# Interface replacements in a minibinder against a QdtA cupin domain protein

The binder covered the target's N-terminal strand and the loop after it, along with a neighbouring strand and the C-terminal tail. The target was a sugar 3,4-ketoisomerase QdtA cupin domain-containing protein from Alphaproteobacteria, and the binder was an 83-residue minibinder.

Target sequence: MLEQIKYKNKIYALIVRKDFRKKKGVSFFTPNNFNLQFGYMKHQKNYFIKPHLHKKRLSKIFYTSEVIHLLKGKLRIDFYNDKKNYLFSKIIKANDIITLIQGSHGFKTIEPVEMLEVKQGPFHENRDKIKFKKVDEKKIKII

Starting binder: MYTEEELAALMMAAARRGDRAAIRRLAREYARRFMPTVDAITFVLEDGTAVKFYFDKRKGEYYVKFYDAKGRRFATFSMKRER

Modelled complex:
């Protein structure tokens, strides 16, 4: 299953559930104008991908996109808009993958978790984030 | 032609008044325009309500679920994927 999270006609996140499957070949499911592209590839044995060179290009990056592959457990993701107002929450489970494209978010572990993260760089330890007060647990809405 | 946000808001308004015919018409347009490559969309509206579109591959049916501003589901609508 491929899920999208939307607010004000913008895609905030893409969730690839562990049961997601597509046809043979290459399928990309991020909008073409996103600086981080996420795809699915399925090929038979002995399939060749010709050697290729990606052309150099300049890109402008306004949002820090990140991909989380949840290996174990359950993770609650709390979504906020650009004004830091709470929107709603989603749960991801073992072997789900989320691409966080824009907007603000927080996390709570529902079970012990292990995860891999790929994030748009460069990394700047003290300047990458503006932290703010999390939503009251009584106001959590999991949709 | 309505935007995606306008369609979501119109479906929410129709759900609040129980207008199943309006929901079906709006949901078909939404699915046709915004779901050709995805199985589910959760669209959050400015007032904190939400519409969740979901395609059940086993049943061949679309479900549209409507959530109030507290995150409680108050309506569910289903329709077949057909022309």
């Amino acid at each position: 299953m491929l899920e999208q999270i939307k607010y004000k006609n913008k895609i905030y996140a893409l969730i690839v559930r562990k049961d997601f499957r597509k046809k043979k070949g290459v399928s990309f499911f991020t909008p073409n104008n996103f600086n981080l592209q996420f795809g699915y590839m399925k090929h038979q044995k002995n399939y060749f991908i010709k050697p290729h060179l990606h052309k150099k290009r300049l890109s402008k990056i306004f949002y820090t996109s990140e991909v989380i592959h949840l290996l174990k457990g359950k993770l609650r993701i709390d979504f906020y808009n650009d004004k830091k107002n709470y929107l709603f929450s989603k749960i991801i489970k073992a072997n789900d993958i989320i691409t966080l494209i824009q907007g603000s978010h927080g996390f709570k572990t529902i079970e012990p978790v292990e995860m891999l993260e790929v994030k748009q760089g460069p990394f700047h330890e003290n300047r990458d984030k503006i932290k703010f007060k999390k939503v009251d647990e009584k106001k959590i809405k999991i949709i | 032609m309505y935007t995606e946000e306008e369609l979501a808001a119109l479906m929410m308004a129709a759900a609040r008044r129980g207008d199943r015919a309006a929901i079906r018409r709006l949901a078909r347009e939404y699915a046709r325009r915004f779901m050709p490559t995805v199985d589910a969309i959760t669209f959050v509206l400015e007032d904190g309500t939400a519409v969740k579109f979901y395609f059940d591959k086993r049943k061949g049916e679309y479900y549209v679920k409507f959530y109030d501003a507290k995150g409680r589901r108050f309506a569910t609508f289903s329709m077949k994927r057909e022309r």

All structures and effects on binding here are a prediction model's estimates, presumably reasonable but never measured.

At the start, binder D39, A40, T42 and V44 paired with target L2, Q4 and K6 through backbone hydrogen bonds, as adjacent strands do in a sheet. Binder E4 and E46 formed salt bridges with target K6 and K8, respectively. Each candidate carried replacements in the binder and was compared with its parent, the best design up to that point.

## V38->F and D39->V

Candidate 1 tried V38->F and D39->V; predicted binding held steady. Binder V38 had rested against target L2 and Q4, whereas the larger F38 reached target L2, F20 and F29. It also took over the backbone bond to target L2 from position 39, where valine now lay against target Q4. The new aromatic contacts may have offset the loss of the aspartate's hydrogen bond. The starting design remained the parent.

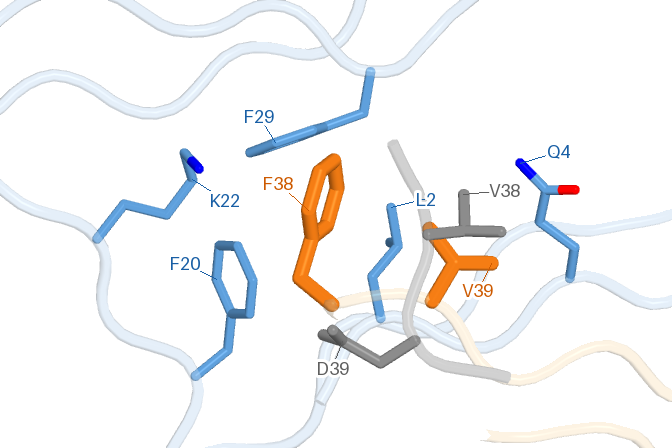
V38->F and D39->V with target L2, Q4, F20, K22 and F29 in blue, old side chains in gray and new ones in orange, the old binder overlaid on the new pose. Dashes in these pictures mark polar contacts in a single prediction; the description keeps to bonds found in a majority of the models.

## I41->T and F43->D

For the I41->T and F43->D candidate, modelled affinity stayed level. In the binder's first strand, T41 kept the contact with target K6 and added a hydrogen bond to target Q4. Binder F43 had leaned on target K6 and N9, but the short aspartate only grazed that lysine. A gain and a loss may have cancelled, and neither replacement was kept.

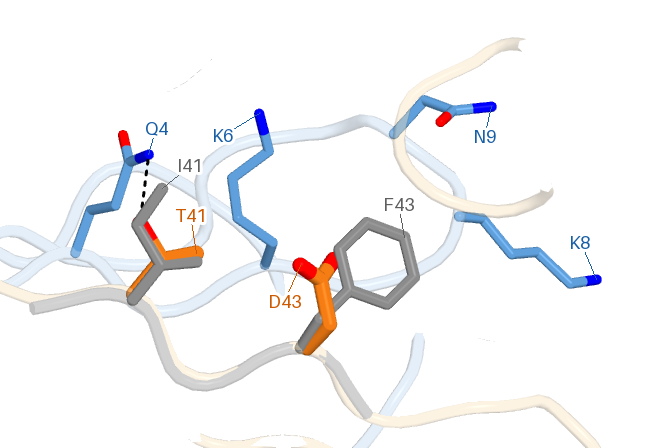
I41->T and F43->D beside target Q4, K6, K8 and N9.

## T42->I and K52->Y

T42->I and K52->Y produced predicted binding equivalent to the parent's. Binder I42 still met target F88 and K90 but lacked the hydroxyl that had bonded to the lysine. In the binder's second strand, tyrosine removed a positive charge near target K90 while only brushing target M1 and E3. Less repulsion perhaps balanced the missing bond. The parent was retained.

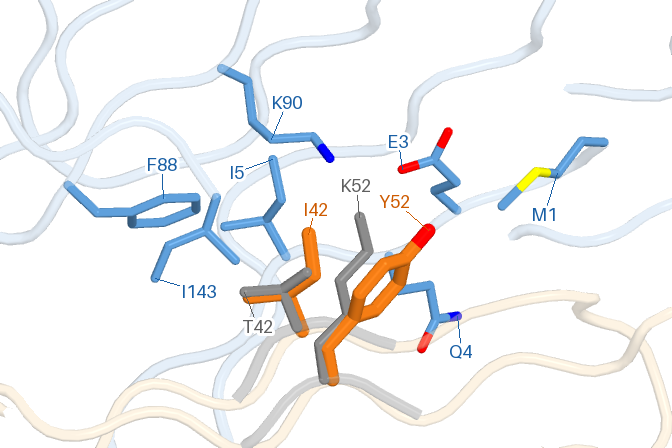
T42->I and K52->Y near target M1, E3, F88 and K90.

## V44->A and A50->V

With V44->A and A50->V, computed binding came out far stronger than for the parent. In the binder's first strand, A44 gave up contact with target Y7 but kept target L87 and F88 and the backbone bond to target K6. On the second strand, A50 had scarcely reached target I143, whereas valine settled against both target F88 and I143. Binder E5 also gained contact with target K8, and binder E46 with target Y7.

Moving bulk from one strand to the next plausibly fitted this hydrophobic patch better, although neither replacement was tested alone. Both were carried forward.

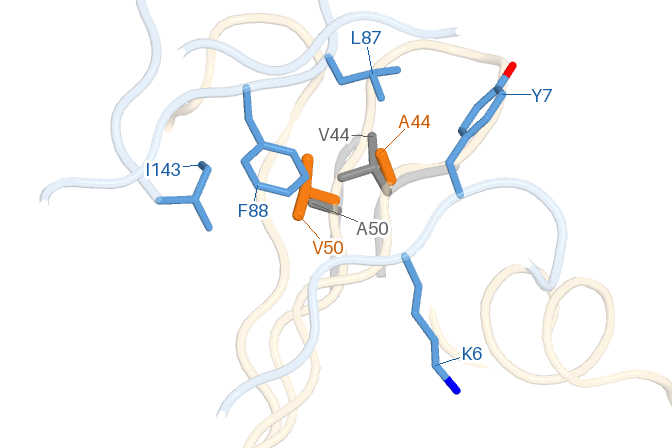
V44->A and A50->V with target K6, Y7, L87, F88 and I143.

## A44->L

Against the new parent, A44->L was predicted to be far worse. Leucine kept the backbone bond and the contacts with target L87 and F88, and extended to target Y7. Meanwhile binder E5 lost its contact with target K8, as did binder E46 with target Y7. A branched hydrophobic side chain probably fitted poorly here and shifted its neighbours, despite reaching more of the target. Alanine stayed.

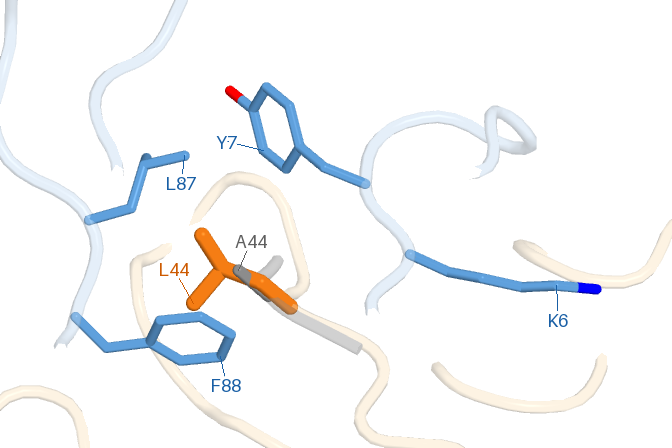
A44->L among target K6, Y7, L87 and F88.

## I41->Q and E46->D

The expected effect of I41->Q and E46->D on affinity was detrimental. Binder Q41 added a hydrogen bond to target Q4. In the loop after the binder's first strand, D46 kept the salt bridge to target K8 and hydrogen-bonded to target Y7, but no longer lay along either residue. Binder E5 lost its backbone hydrogen bond with target N9. The shorter acid may have fitted this target loop less closely, though its effect was not isolated. Both were dropped.

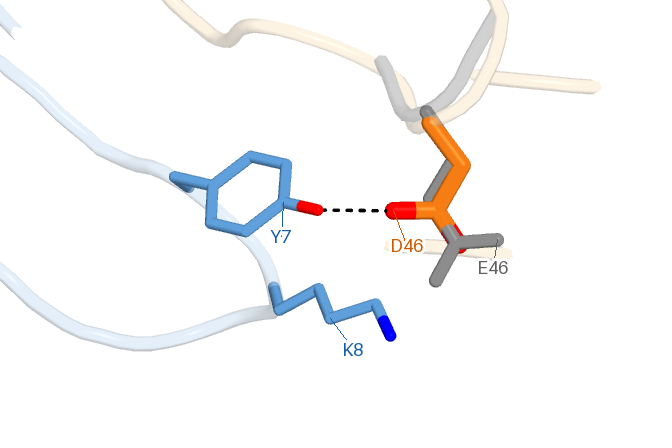
E46->D beside target Y7 and K8.

## E4->R, V38->L and A40->Q

Candidate 7 tried E4->R, V38->L and A40->Q; predicted binding dropped sharply. The binder could not be placed reliably, so its new contacts were unknown. In the parent, binder E4 paired with target K6, V38 touched target L2 and Q4, and A40 bonded to the backbone of those same two residues. Arginine facing a lysine could have been repulsive, but either of the other larger side chains might have disturbed the strand pairing. None was kept.

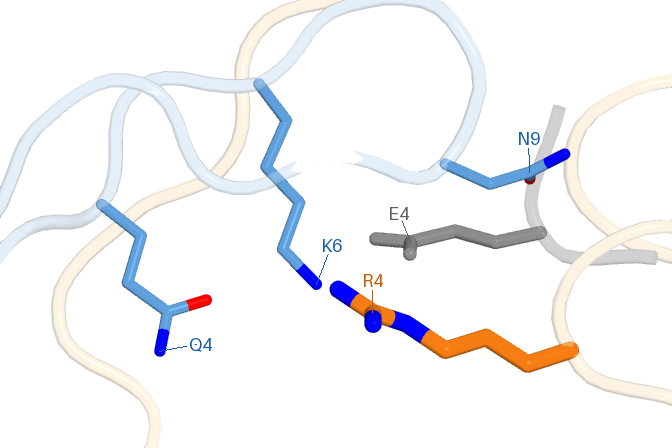
E4->R near target Q4, K6 and N9, with the candidate overlaid on the parent's pose.

## A44->V, V50->A and G60->D

For the candidate with A44->V, V50->A and G60->D, modelled affinity fell steeply. Binder V44 again met target Y7, while A50 lost target F88 and nearly lost target I143. Position 60, in the binder's third strand, had no consistent target contact with either side chain. Undoing the replacements of candidate 4 was therefore the likeliest cause, and the parent stood.

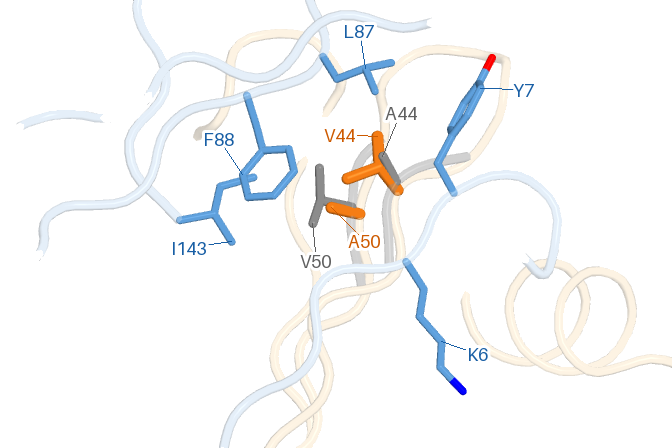
A44->V and V50->A with target K6, Y7, L87, F88 and I143.

## E5->Q, F43->M and A44->G

E5->Q, F43->M and A44->G together gave computed binding equivalent to the parent's. Binder Q5, in the first helix, preserved the contacts with target K8 and N9, suggesting that they did not need a charge. Binder M43 met target K6 as phenylalanine had. Glycine kept the backbone bond but lost target L87 and F88, so alanine's methyl group seemed dispensable in this combination. The parent was unchanged.

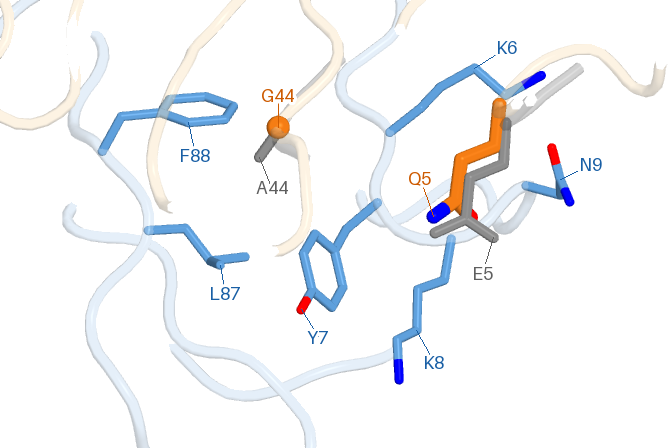
A44->G and E5->Q near target K6, K8, N9, L87 and F88.

## L45->I and Y67->M

With L45->I and Y67->M, predicted binding came out far weaker. Binder position 45 remained at the fringe of target Y7, and M67 in the third strand touched target I143 as tyrosine had. Binder E46 lost contact with target Y7, but that had also happened in candidate 9 without a net penalty. The contacts did not explain the drop, and the pair was discarded.

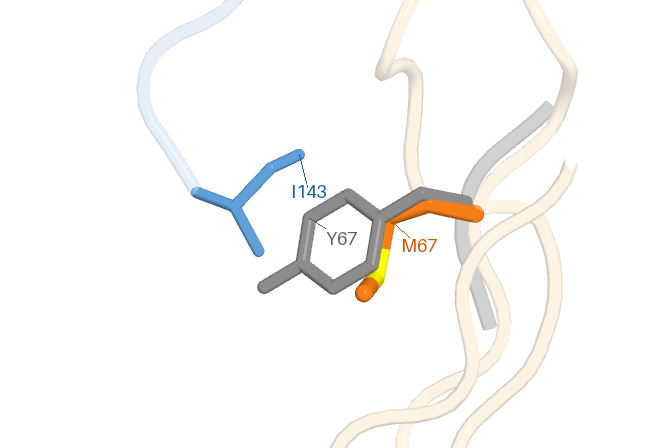
Y67->M next to target I143.

## F43->Y, A44->I and E46->H

Against the parent, F43->Y, A44->I and E46->H were predicted to be far worse, and no dependable bound arrangement emerged. Isoleucine put branched hydrophobic bulk where alanine had faced target L87 and F88, and histidine removed the acid that had paired with target K8. The earlier leucine result made I44 a reasonable suspect, but the three effects could not be separated. The parent stayed.

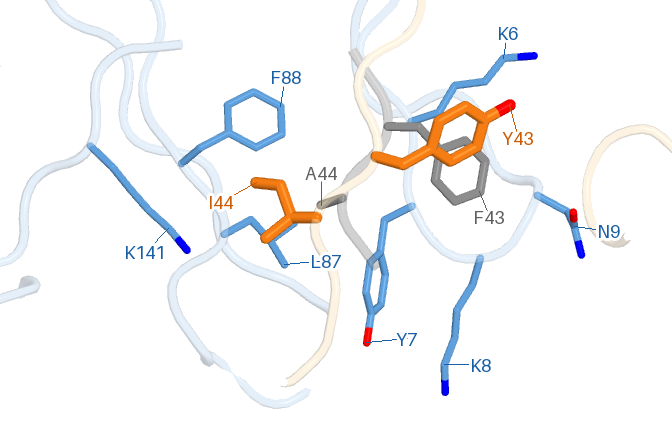
A44->I and F43->Y near target K6, Y7, N9, L87 and F88, with the candidate overlaid on the parent's pose.

## T42->I, A44->Q and Y67->L

T42->I, A44->Q and Y67->L had no appreciable effect on expected affinity. Binder I42 traded target F88 and K90 for target E3 and I5, and L67 still touched target I143. Binder Q44 reached target Y7 and F88 and hydrogen-bonded to target K141 and the L87 backbone, while binder E5 and E46 lost contacts.

Size alone thus seemed not to govern position 44: a flexible polar side chain may have paid for its bulk with hydrogen bonds that leucine could not make. Nothing was carried forward.

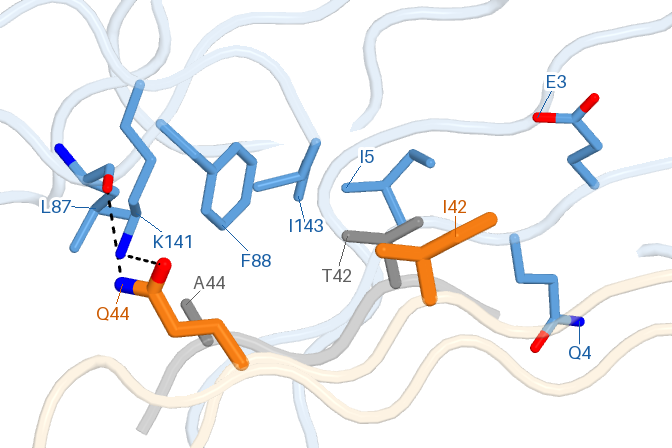
T42->I and A44->Q with target E3, I5, L87, F88, K141 and I143.

## E4->T and K57->D

Candidate 13 tried E4->T and K57->D; modelled binding dropped greatly, and the binder's placement became uncertain. Threonine removed the charge that had paired with target K6. Binder K57, in a loop, had sat near target K22, so an acid there might have seemed helpful. As in candidate 7, losing E4 was a plausible but unproven cause. Both replacements were set aside.

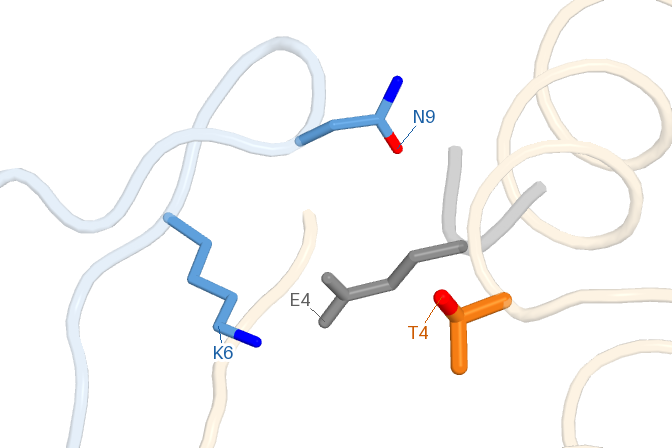
E4->T near target K6 and N9, with the candidate overlaid on the parent's pose.

## F43->Y

For the F43->Y candidate, predicted affinity rose above the parent's. The ring stayed against target K6, and the residue now hydrogen-bonded to the backbone of target K8 and N9. Tyrosine differs from phenylalanine only by a hydroxyl, which probably tied the binder's first strand to this target loop at no cost in ring contact. This candidate became the parent.

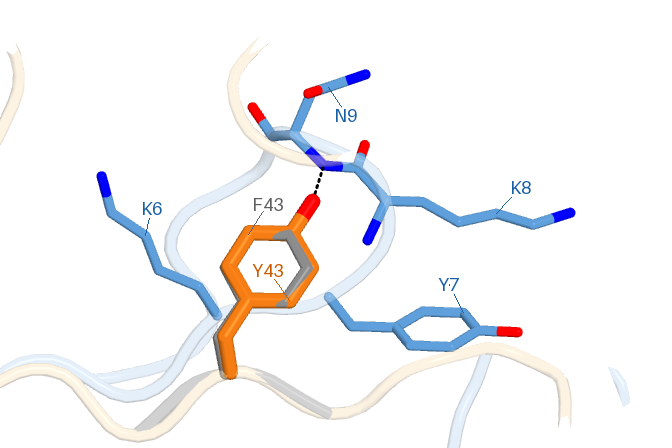
F43->Y beside target K6, Y7, K8 and N9.

## D39->L

D39->L produced looser computed binding than the parent. In the loop before the binder's first strand, leucine kept the contact with target M1 and the backbone pairing with target L2. It could not reproduce the aspartate's side-chain hydrogen bond to that same backbone. A new bond from binder K52 to the backbone of target I143 apparently did not compensate, and aspartate was retained.

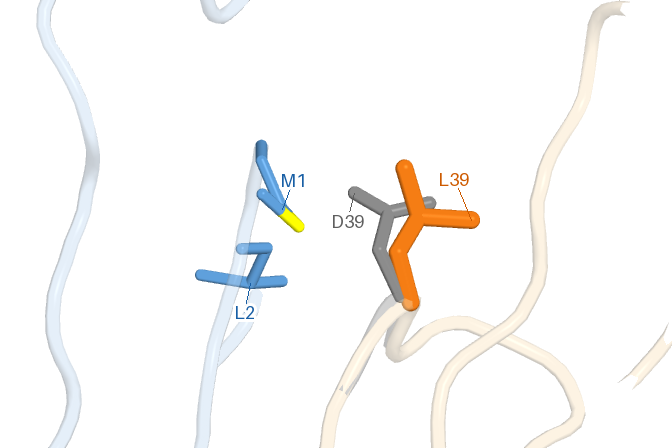
D39->L next to target M1 and L2.

## R24->A and T37->N

With R24->A and T37->N, predicted binding came out about equal to the parent's. Position 24, in the binder's second helix, made no lasting target contact before or after. Binder loop position 37 only skimmed target L2 and K22 as either threonine or asparagine. The interface was essentially unaltered, and neither replacement was kept.

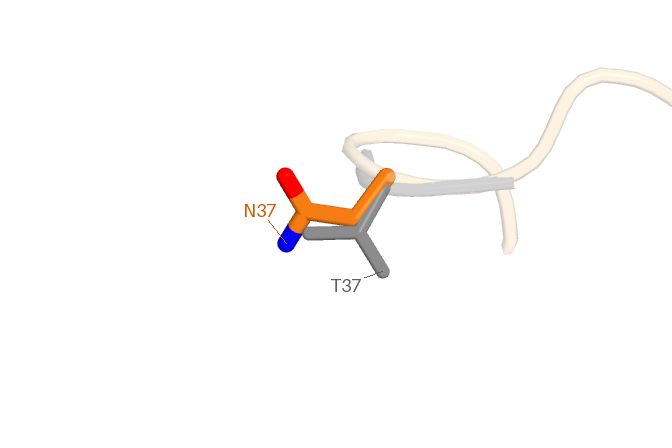
T37->N, with no target residue near enough to be drawn.

## T37->N, V38->P and K52->Y

Against the parent, T37->N, V38->P and K52->Y were predicted to be better. Binder N37 now lay against target F29 and hydrogen-bonded to its backbone, while P38 kept target Q4 but left target L2. Binder Y52 preserved the contact with target I143 without placing a positive charge near target K90.

Proline restricts the backbone and may have turned the asparagine toward the target. T37->N and K52->Y had each appeared in a neutral candidate, but V38->P was never tried alone, so the gain belonged to the combination. All three were carried forward.

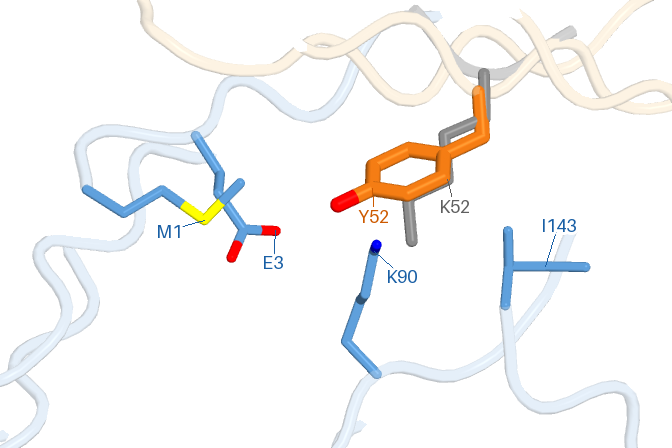
K52->Y near target M1, E3, K90 and I143.

## E46->S

E46->S had essentially no expected effect on affinity. Serine lost the salt bridge to target K8 and hardly reached it or target Y7, while binder P38 picked up contact with target L2. The salt bridge may have contributed little, as is common where water competes for the charges. The parent kept its glutamate.

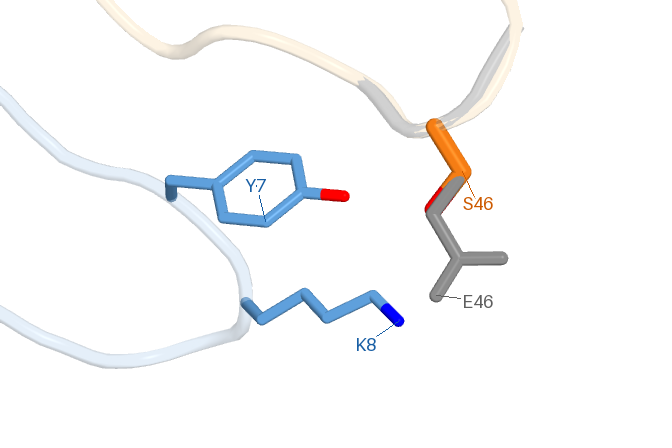
E46->S beside target Y7 and K8.

## Y43->D and G71->E

Candidate 19 tried Y43->D and G71->E; predicted binding dropped sharply. Binder Y43 had covered target K6 and Y7 and bonded to the backbone of target N9, whereas aspartate made only glancing contact. Binder E5 and E46 also lost contacts in that region, and loop residue 71 lost its faint touch on target K141. Binder Y67 and F74 gained contacts with the target's tail. Losing the tyrosine was the likelier cause, although it was not isolated and aspartate had been tolerated in the different background of candidate 2. The parent stood.

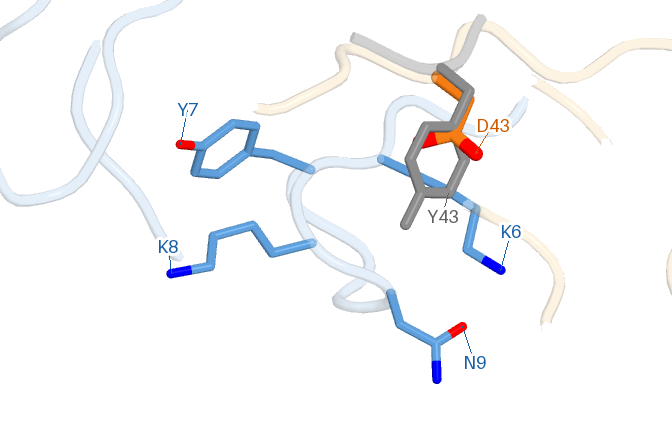
Y43->D beside target K6, Y7, K8 and N9.

## The resulting design

Candidate 17 was the best overall, carrying T37->N, V38->P, F43->Y, V44->A, A50->V and K52->Y. It was predicted to bind far better than the starting design, with a confidently modelled interface.

Final binder: MYTEEELAALMMAAARRGDRAAIRRLAREYARRFMPNPDAITYALEDGTVVYFYFDKRKGEYYVKFYDAKGRRFATFSMKRER

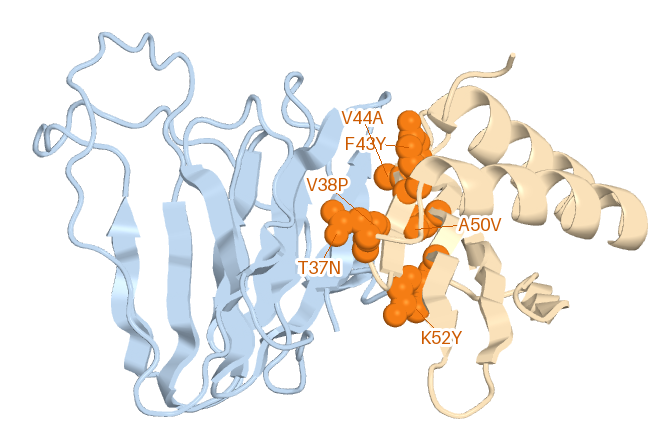
The whole final complex, with the target in pale blue, the binder in pale orange and the side chains that differ from the start as orange spheres.

## What this target wants from a binder

The predictions favored a binder whose backbone at positions 39, 40, 42 and 44 paired with target L2, Q4 and K6. Over the hydrophobic patch of target L87, F88 and I143, they preferred a small alanine at binder position 44 together with valine at 50. Glycine and glutamine at 44 were tolerated alongside other replacements.

They also favored side chains that hydrogen-bonded to the target's backbone at either end of the paired strand, namely aspartate at binder position 39 and tyrosine at 43. Binder N37, P38 and Y52 helped as a set, reaching target F29 and removing a like charge beside target K90.

The clearest things to avoid were branched hydrophobic residues at binder position 44 and leucine in place of D39. Keeping binder E4 opposite target K6 looked prudent, as did keeping Y43 and not combining L45->I with Y67->M, although those large predicted losses all came from multiple replacements. The salt bridge from binder E46 appeared optional in the final design.